The target is a bacterial 4-hydroxyphenylpyruvate dioxygenase.

Target sequence: MTINFNPLGTDGFEFVEYTAATDDGINDLKRLFDSLGFAEIAKHRSKEAWLYRQGDINFIVNAQPHSQAEEFARIHGPSVCGMAFRVEDAAKAMAHALENGGEQYVTEIGPMELSIPAIYGIGESLLYFVDRYGSSSIYDVDFKFYPDAQKRLAEQDVGSMNWTTLLTT

Starting nanobody binder, numbered sequentially along the chain: QVQLQESGGGLVQAGGSLRLSCAASGSISSFLSLGWYRQAPGKQRELVAVIIFIPIMYADSVKGRFTISRDNAKNTVYLQMDSLRPEDTAVYYCNAVRLKDSLEEYWGQGTQVTVSS

The predicted pose of the binder on its target:
């Protein structure tokens, strides 16, 4: 049985996680996202990760040392190291993925961190299952929003962007 | 140094279709961002469609009518434009961004698309 990553037939993704092998590469990713009309609105409470947003689109820049993202960037260079799919029930989606040969990503979760179930994808990127979307609550747990986050979002000077995700083969 | 050359622009009646091509002089397989921008007379250049490694994003004004794609074997990015409207009239620019030692951004010279009523 195929996992339905987009049960409502809309955009299918909650966030995309990008990484790079060097500090300069991370800063270049941030500059690229700024140029595309994203605003940096939050930093992860305990990790070197930043939340970029434009409308309903969320990108995470992940520079955490000694992490899956760092290892992914070492092997592949600047790239997408994770993608979060919108599902109806994250626990059910994880169970189904494991039954079909998926390999769970296991990491240490801090006492005040949200546990988002994930499996390994292509090239050992991460595929997260999110069942709380259309709300800021999944980011409120792990990220500290900047005091001027809403001002940054209001000052964006790009037209509305939406995304349609097709996996490229 | 990668060079980008757009083609496929022209004059078309409203409701018609055009396919823009952006040929790169080198490999595009490792580019982080591949996109199309447009600029109408008297307006600012605006993002139309972009592939950011895997995710594809479209401006609201073109969603459902335009399709961005890539052919890595031909080092070419495409913009299929269907159901064209007079407000789609603009110069269309190909943009590519690669991150190696530093951020490398490339622009084409543009191709004119004119949609008549």
């Amino acid at each position: 049985m195929t996992i339905n990553f987009n049960p409502l037939g809309t955009d299918g993704f909650e966030f995309v996680e990008y990484t790079a092998a060097t500090d300069d590469g991370i800063n270049d990713l941030k500059r690229l996202f700024d140029s595309l009309g994203f605003a940096e609105i939050a930093k992860h409470r305990s990790k070197e990760a930043w939340l970029y947003r434009q409308g309903d689109i969320n990108f995470i820049v992940n520079a955490q040392p000694h992490s899956q993202a760092e290892e992914f960037a070492r092997i592949h260079g600047p790239s997408v190291c994770g993608m979060a799919f919108r599902v109806e029930d994250a626990a059910k989606a994880m169970a189904h993925a494991l039954e079909n040969g998926g390999e769970q990503y296991v990491t240490e979760i801090g006492p005040m961190e949200l546990s988002i179930p994930a499996i390994y994808g292509i090239g050992e990127s991460l595929l997260y299952f999110v069942d709380r979307y259309g709300s800021s609550s999944i980011y409120d747990v792990d990220f500290k929003f900047y005091p001027d986050a809403q001002k940054r979002l209001a000052e964006q000077d790009v037209g509305s962007m939406n995304w349609t995700t097709l996996l490229t083969t | 140094q990668v060079q980008l050359q757009e083609s496929g622009g022209g004059l078309v009646q409203a409701g018609g279709s055009l396919r823009l091509s952006c040929a790169a002089s080198g490999s595009i397989s490792s580019f982080l961002s591949l996109g199309w921008y447009r600029q109408a007379p008297g307006k600012q250049r605006e993002l139309v469609a972009v592939i950011i490694f895997i995710p594809i994003m479209y401006a609201d004004s073109v969603k459902g009518r335009f399709t961005i794609s890539r052919d890595n074997a031909k080092n070419t990015v495409y913009l299929q434009m269907d159901s064209l409207r007079p407000e789609d009239t603009a110069v269309y620019y190909c943009n590519a961004v690669r991150l190696k030692d530093s951020l490398e951004e490339y622009w084409g010279q543009g191709t004119q698309v004119t949609v008549s009523s």

All structures and outcomes here come from computational prediction, not from an assay.

## Trial 1: Positions 53 and 56

With Phe53→Ile and Ile56→Arg in its CDR2 loop, the binder is predicted to bind more readily. Ile53 keeps the phenylalanine's contacts with target Ser79 and Val80 and adds Tyr18, while Arg56 loses a backbone hydrogen bond to target Thr164. The added packing may outweigh that loss, but neither replacement can be credited alone. This design becomes the template, the best so far and the base for further changes.

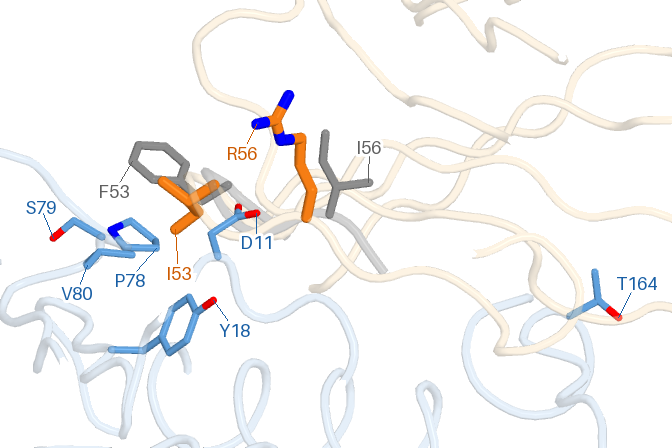
Phe53→Ile and Ile56→Arg, with old side chains gray, new ones orange, and target residues including Tyr18, Val80 and Thr164 blue. Throughout, dashed lines are the polar contacts of just the one model drawn; a bond that most other predictions lack is treated as absent in the text.

## Trial 2: Positions 55 and 103

Following Pro55→Leu and Leu103→Ile, the modelled complex is less stable. Leu55 touches target Val16 but misses Phe59, whereas proline reaches both. In CDR3, position 103 stays against target Asp28. Binder Ile52 also loses its backbone hydrogen bond to target Tyr18, and binder Met57 leaves target Ile57, so the rigid proline may hold CDR2 in shape.

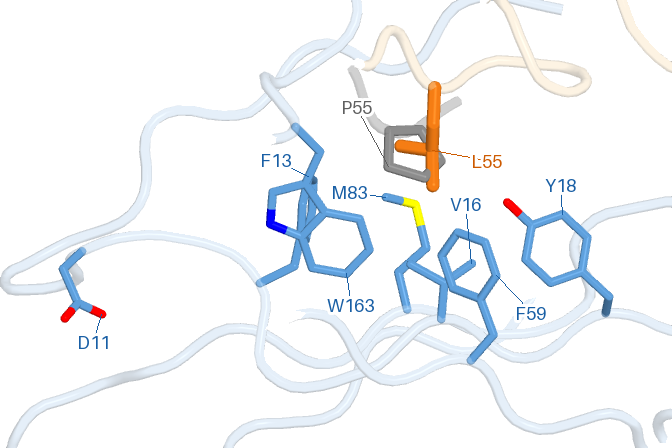
Pro55→Leu near target Val16, Phe59 and Trp163.

## Trial 3: Positions 33, 52, 54 and 56

Together, Ser33→Ile, Ile52→Leu, Ile54→Leu and Arg56→Met sharply decrease predicted affinity. Ile33 in CDR1 rests more fully on target Leu32, and Met56 gains the backbone bond to target Thr164 and a contact with Leu166. However, Leu52 stops packing against target Tyr18, and Leu54 moves from target Val80 to Met83. Shifting a side-chain branch may spoil the fit against these strands, though the effects cannot be separated.

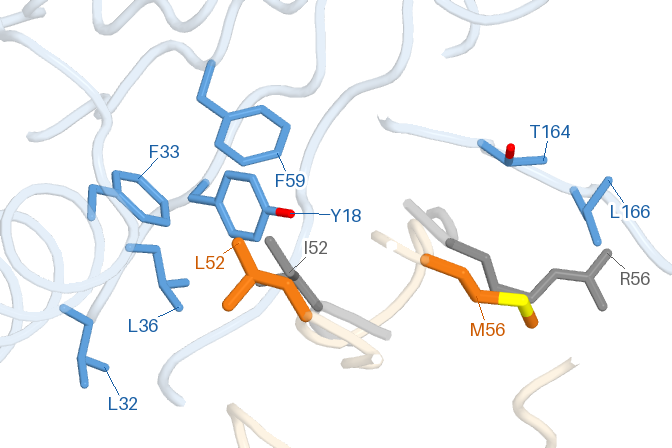
Ile52→Leu and Arg56→Met near target Tyr18, Leu36, Thr164 and Leu166.

## Trial 4: Positions 54 and 99

Ile54→Phe and Leu99→Ala make little difference to predicted binding. Phe54 trades target Val80 for Met83, and the short Ala99 keeps target Asp28 but loses Gly25 and Pro78. New contacts may compensate: binder Pro55 takes up target Val80, and binder Leu103 reaches target Arg31 and Leu32. The template stays.

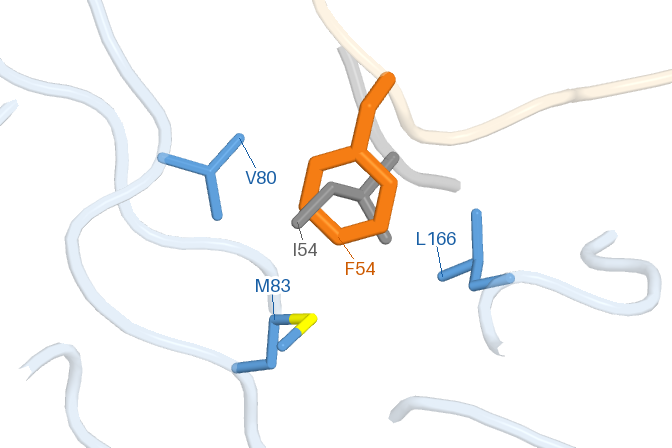
Ile54→Phe near target Val80, Met83 and Leu166.

## Trial 5: Positions 56, 57, 95 and 103

Combining Arg56→Asn, Met57→Val, Asn95→Ile and Leu103→Ile is a large step backward in predicted binding. The binder's long, flexible Met57 lies against target Phe38, Ile57 and Phe59. Valine loses both aromatic partners and meets target Met161 and Trp163 instead, a plausible source of the damage. Asn56 only grazes the target, position 95 has no lasting contact either way, and Ile103 adds target Arg31.

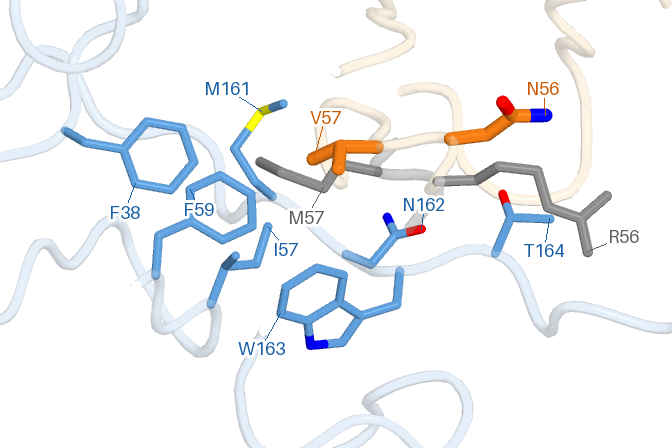
Met57→Val and Arg56→Asn near target Phe38, Ile57, Phe59 and Trp163.

## Trial 6: Positions 54 and 56

Ile54→Pro and Arg56→Asn strongly destabilize the modelled complex. Pro54 exchanges target Val80 for Met83, and neighboring Pro55 loses target Val16. Asn56, like the arginine, finds no consistent partner. Two consecutive prolines may constrain the loop awkwardly, although Asn56 could also contribute.

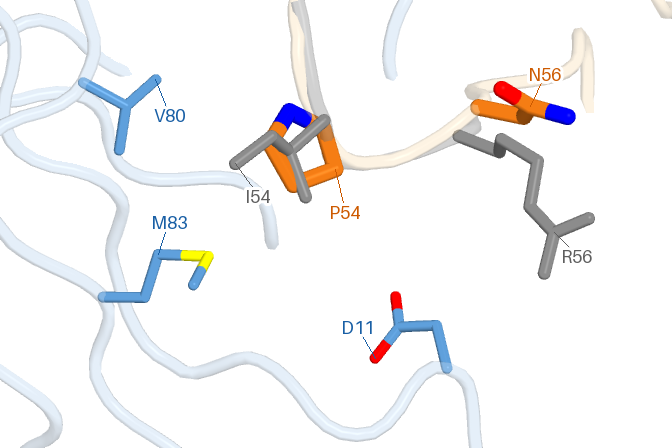
Ile54→Pro and Arg56→Asn with target Asp11, Val80 and Met83.

## Trial 7: Position 53

With Ile53→Phe alone, the binder is expected to bind less readily. The ring keeps target Val80 but loses Tyr18 and Ser79. In this template, the smaller isoleucine seems to fit better among them.

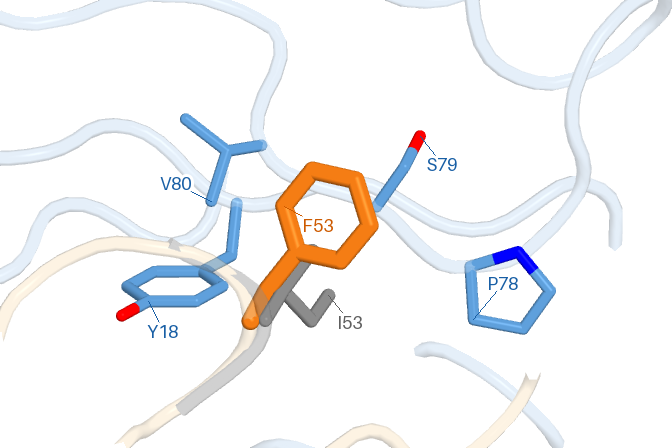
Ile53→Phe near target Tyr18, Ser79 and Val80.

## Trial 8: Position 103

Following Leu103→Tyr, the modelled complex is more stable. Leucine touches only target Asp28, while tyrosine also covers Arg31 and Leu32 on the next turn of the helix. Its broad ring and polar tip probably suit this mix of charged and nonpolar residues. Tyr103 joins Ile53 and Arg56 in the template.

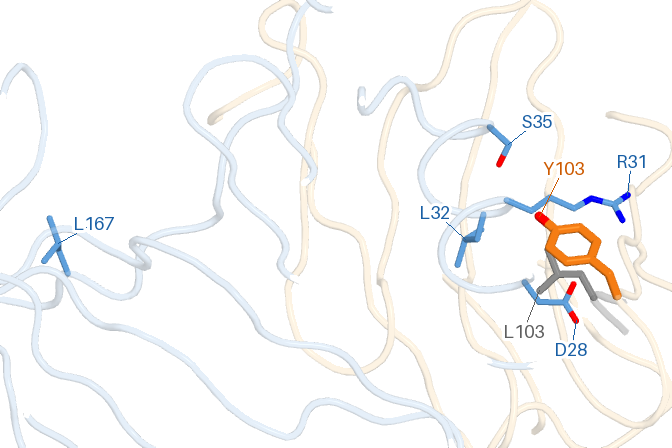
Leu103→Tyr near target Asp28, Arg31 and Leu32.

## Trial 9: Positions 53 and 56

Restoring two starting residues through Ile53→Phe and Arg56→Ile leaves predicted affinity about the same. Phe53 loses target Tyr18, and Ile56 lacks the backbone bond to target Thr164 that Arg56 makes in the current template. Possibly offsetting this, binder Leu32 reaches target Tyr18, and Tyr103 gains a backbone hydrogen bond to target Asp28. The template is unchanged.

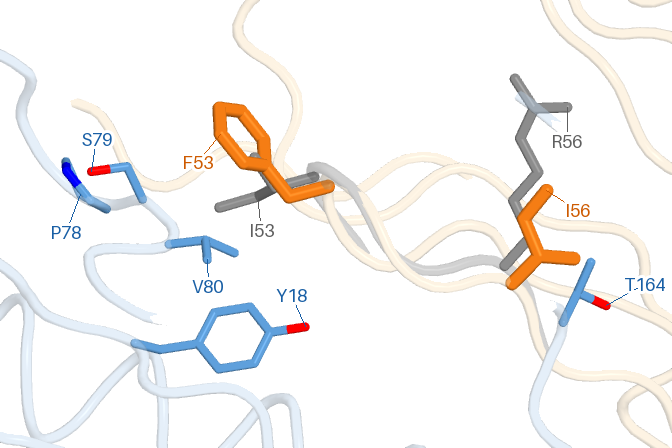
Ile53→Phe and Arg56→Ile near target Tyr18, Val80 and Thr164.

## Trial 10: Positions 32, 57, 97 and 103

Leu32→Phe, Met57→Arg, Val97→Ala and Tyr103→Leu make predicted binding far worse. The variant cannot be placed reliably, so its contacts are unknown. In the template, Met57 sits among target Phe38, Ile57, Phe59, Met161 and Trp163, where burying a charge is probably costly. Shrinking positions 97 and 103 may also uncover target Leu32.

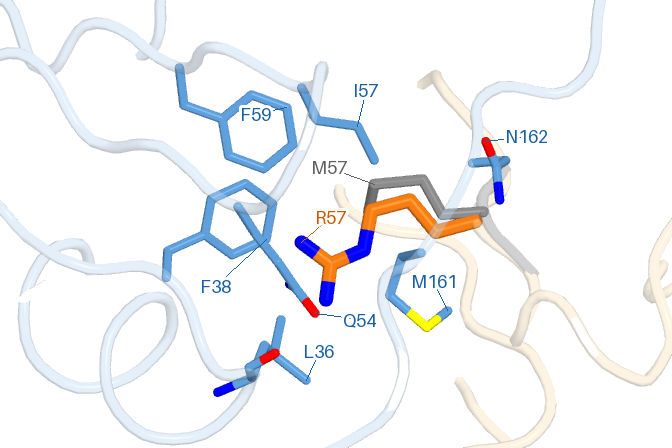
Met57→Arg laid onto the template's pose, near target Phe38, Ile57 and Phe59.

## Trial 11: Positions 55, 57, 97 and 99

For predicted binding, the set Pro55→Gly, Met57→Arg, Val97→Leu and Leu99→Glu is a major setback. No dependable arrangement emerges, leaving only the old contacts as a guide. Arginine again replaces a methionine in hydrophobic surroundings, glycine removes the ring that meets target Val16, Phe59 and Trp163, and Glu99 could repel target Asp28.

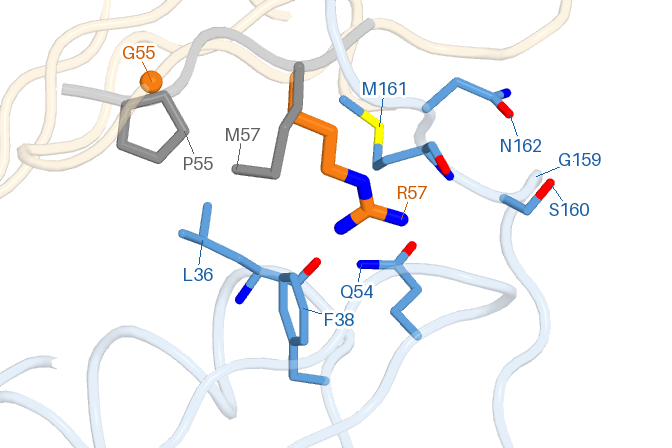
Met57→Arg and Pro55→Gly laid onto the template's pose, with target Leu36, Phe38 and Met161.

## Trial 12: Positions 53 and 101

Ile53→Phe and Asp101→Gly leave the complex's computed stability essentially unchanged. Position 101 holds no regular contact before or after. Phe53 gives up target Tyr18 while binder Leu32 picks it up, which may balance out as in trial 9. Neither replacement is kept.

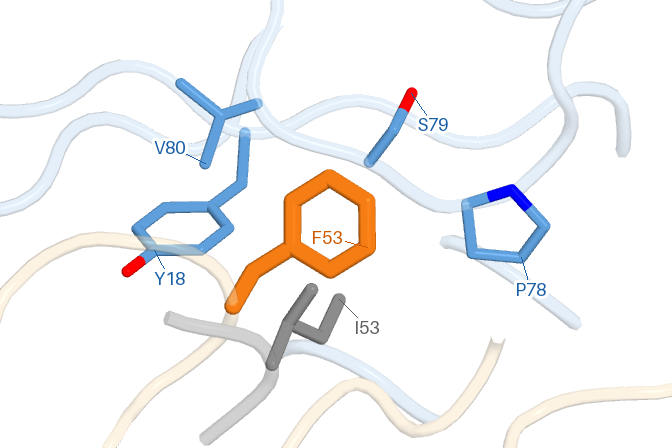
Ile53→Phe with target Tyr18, Pro78, Ser79 and Val80.

## Trial 13: Positions 32, 52, 53 and 56

With Leu32→Asn, Ile52→Val, Ile53→Phe and Arg56→Ile, the binder is predicted to bind more readily. Asn32 withdraws from target Leu29 and Leu32 and just brushes Pro78. Val52 keeps target Leu36 but loses Phe59 and Tyr18, including the hydrogen bond. Ile56 preserves the backbone bond to target Thr164.

Phe53, meanwhile, holds target Tyr18, Ser79 and Val80 and adds Leu29 and Pro78. The changes at 32 and 52 may make room for the ring to settle in, though no trial isolates them. All four replacements enter the template.

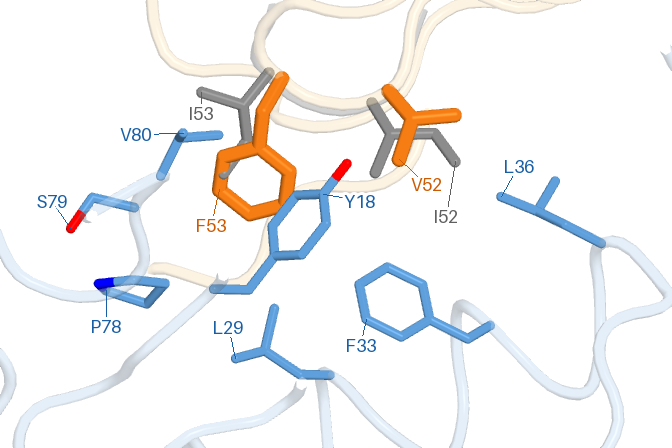
Ile53→Phe and Ile52→Val near target Tyr18, Leu29, Leu36 and Pro78.

## Trial 14: Positions 54, 56, 57 and 103

Following Ile54→Thr, Ile56→Pro, Met57→Arg and Tyr103→Leu, the modelled complex is far less stable. Its geometry is too uncertain to assign contacts. Beyond the charge at 57, proline lacks a backbone NH and could disrupt pairing with target Thr164. Threonine may suit the nonpolar target Val80 poorly, and Leu103 undoes the gain of trial 8.

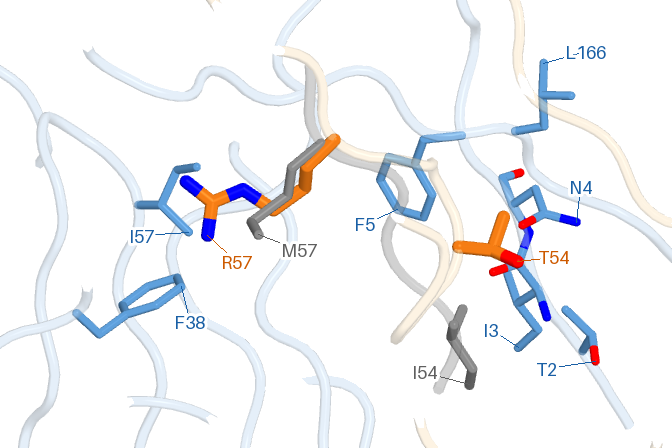
Met57→Arg and Ile54→Thr laid onto the template's pose, with target Phe5, Phe38 and Ile57.

## Trial 15: Positions 53, 54, 97 and 103

Phe53→Val, Ile54→Asn, Val97→Glu and Tyr103→Arg greatly decrease predicted affinity. Again, the binder's placement is unreliable. Likely causes include losing two well-packed rings and putting polar or charged groups where the template meets target Val80 and Leu32.

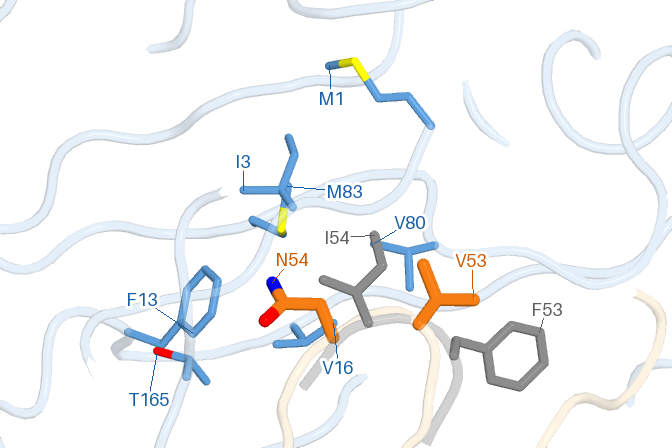
Phe53→Val and Ile54→Asn laid onto the template's pose, with target Val16, Val80 and Met83.

## Trial 16: Positions 58 and 103

Tyr58→Ile and Tyr103→Trp make no clear difference to predicted binding. Ile58 loses packing against target Thr164 but retains the backbone bond to Asn162. Trp103 covers target Asp28, Arg31 and Leu32 just as tyrosine does, suggesting that either ring can serve. The template stands.

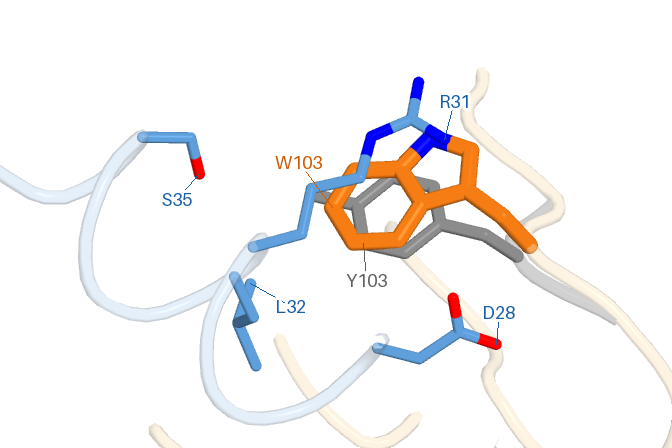
Tyr103→Trp near target Asp28, Arg31 and Leu32.

## What the predictions favor

The best design comes from trial 13 and is predicted to bind far better than the start. Its net replacements are Leu32→Asn, Ile52→Val and Leu103→Tyr.

Final sequence: QVQLQESGGGLVQAGGSLRLSCAASGSISSFNSLGWYRQAPGKQRELVAVIVFIPIMYADSVKGRFTISRDNAKNTVYLQMDSLRPEDTAVYYCNAVRLKDSYEEYWGQGTQVTVSS

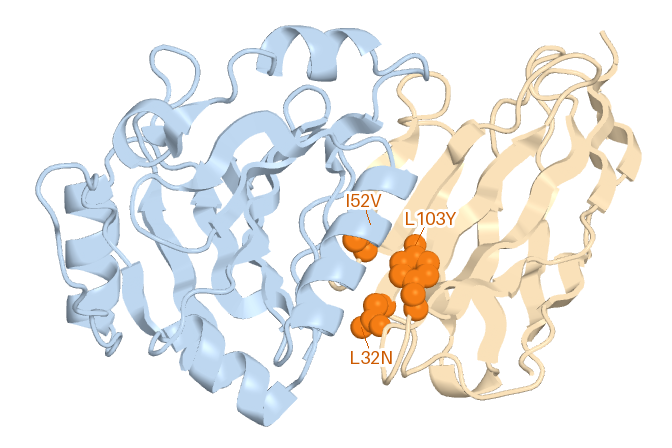
The final complex, with the target pale blue, the binder pale orange, and side chains that differ from the start as orange spheres.

The predictions favor a largely hydrophobic interface, edged by backbone hydrogen bonds from binder positions 56, 58 and 60 to target Thr164, Asn162 and Ser160. An aromatic at binder position 103, spanning target Asp28, Arg31 and Leu32, gives the clearest single gain. Position 53 depends on its neighbors: isoleucine does better in an early template, while phenylalanine packs most widely alongside Asn32 and Val52.

They also favor keeping the binder's Met57 against target Phe38, Ile57 and Phe59, a proline at 55, and nonpolar side chains such as Ile54 and Val97. The replacements to avoid, each tested only in combination, are arginine or valine at 57, extra prolines at 54 or 56, and polar or charged residues at 54 and 97.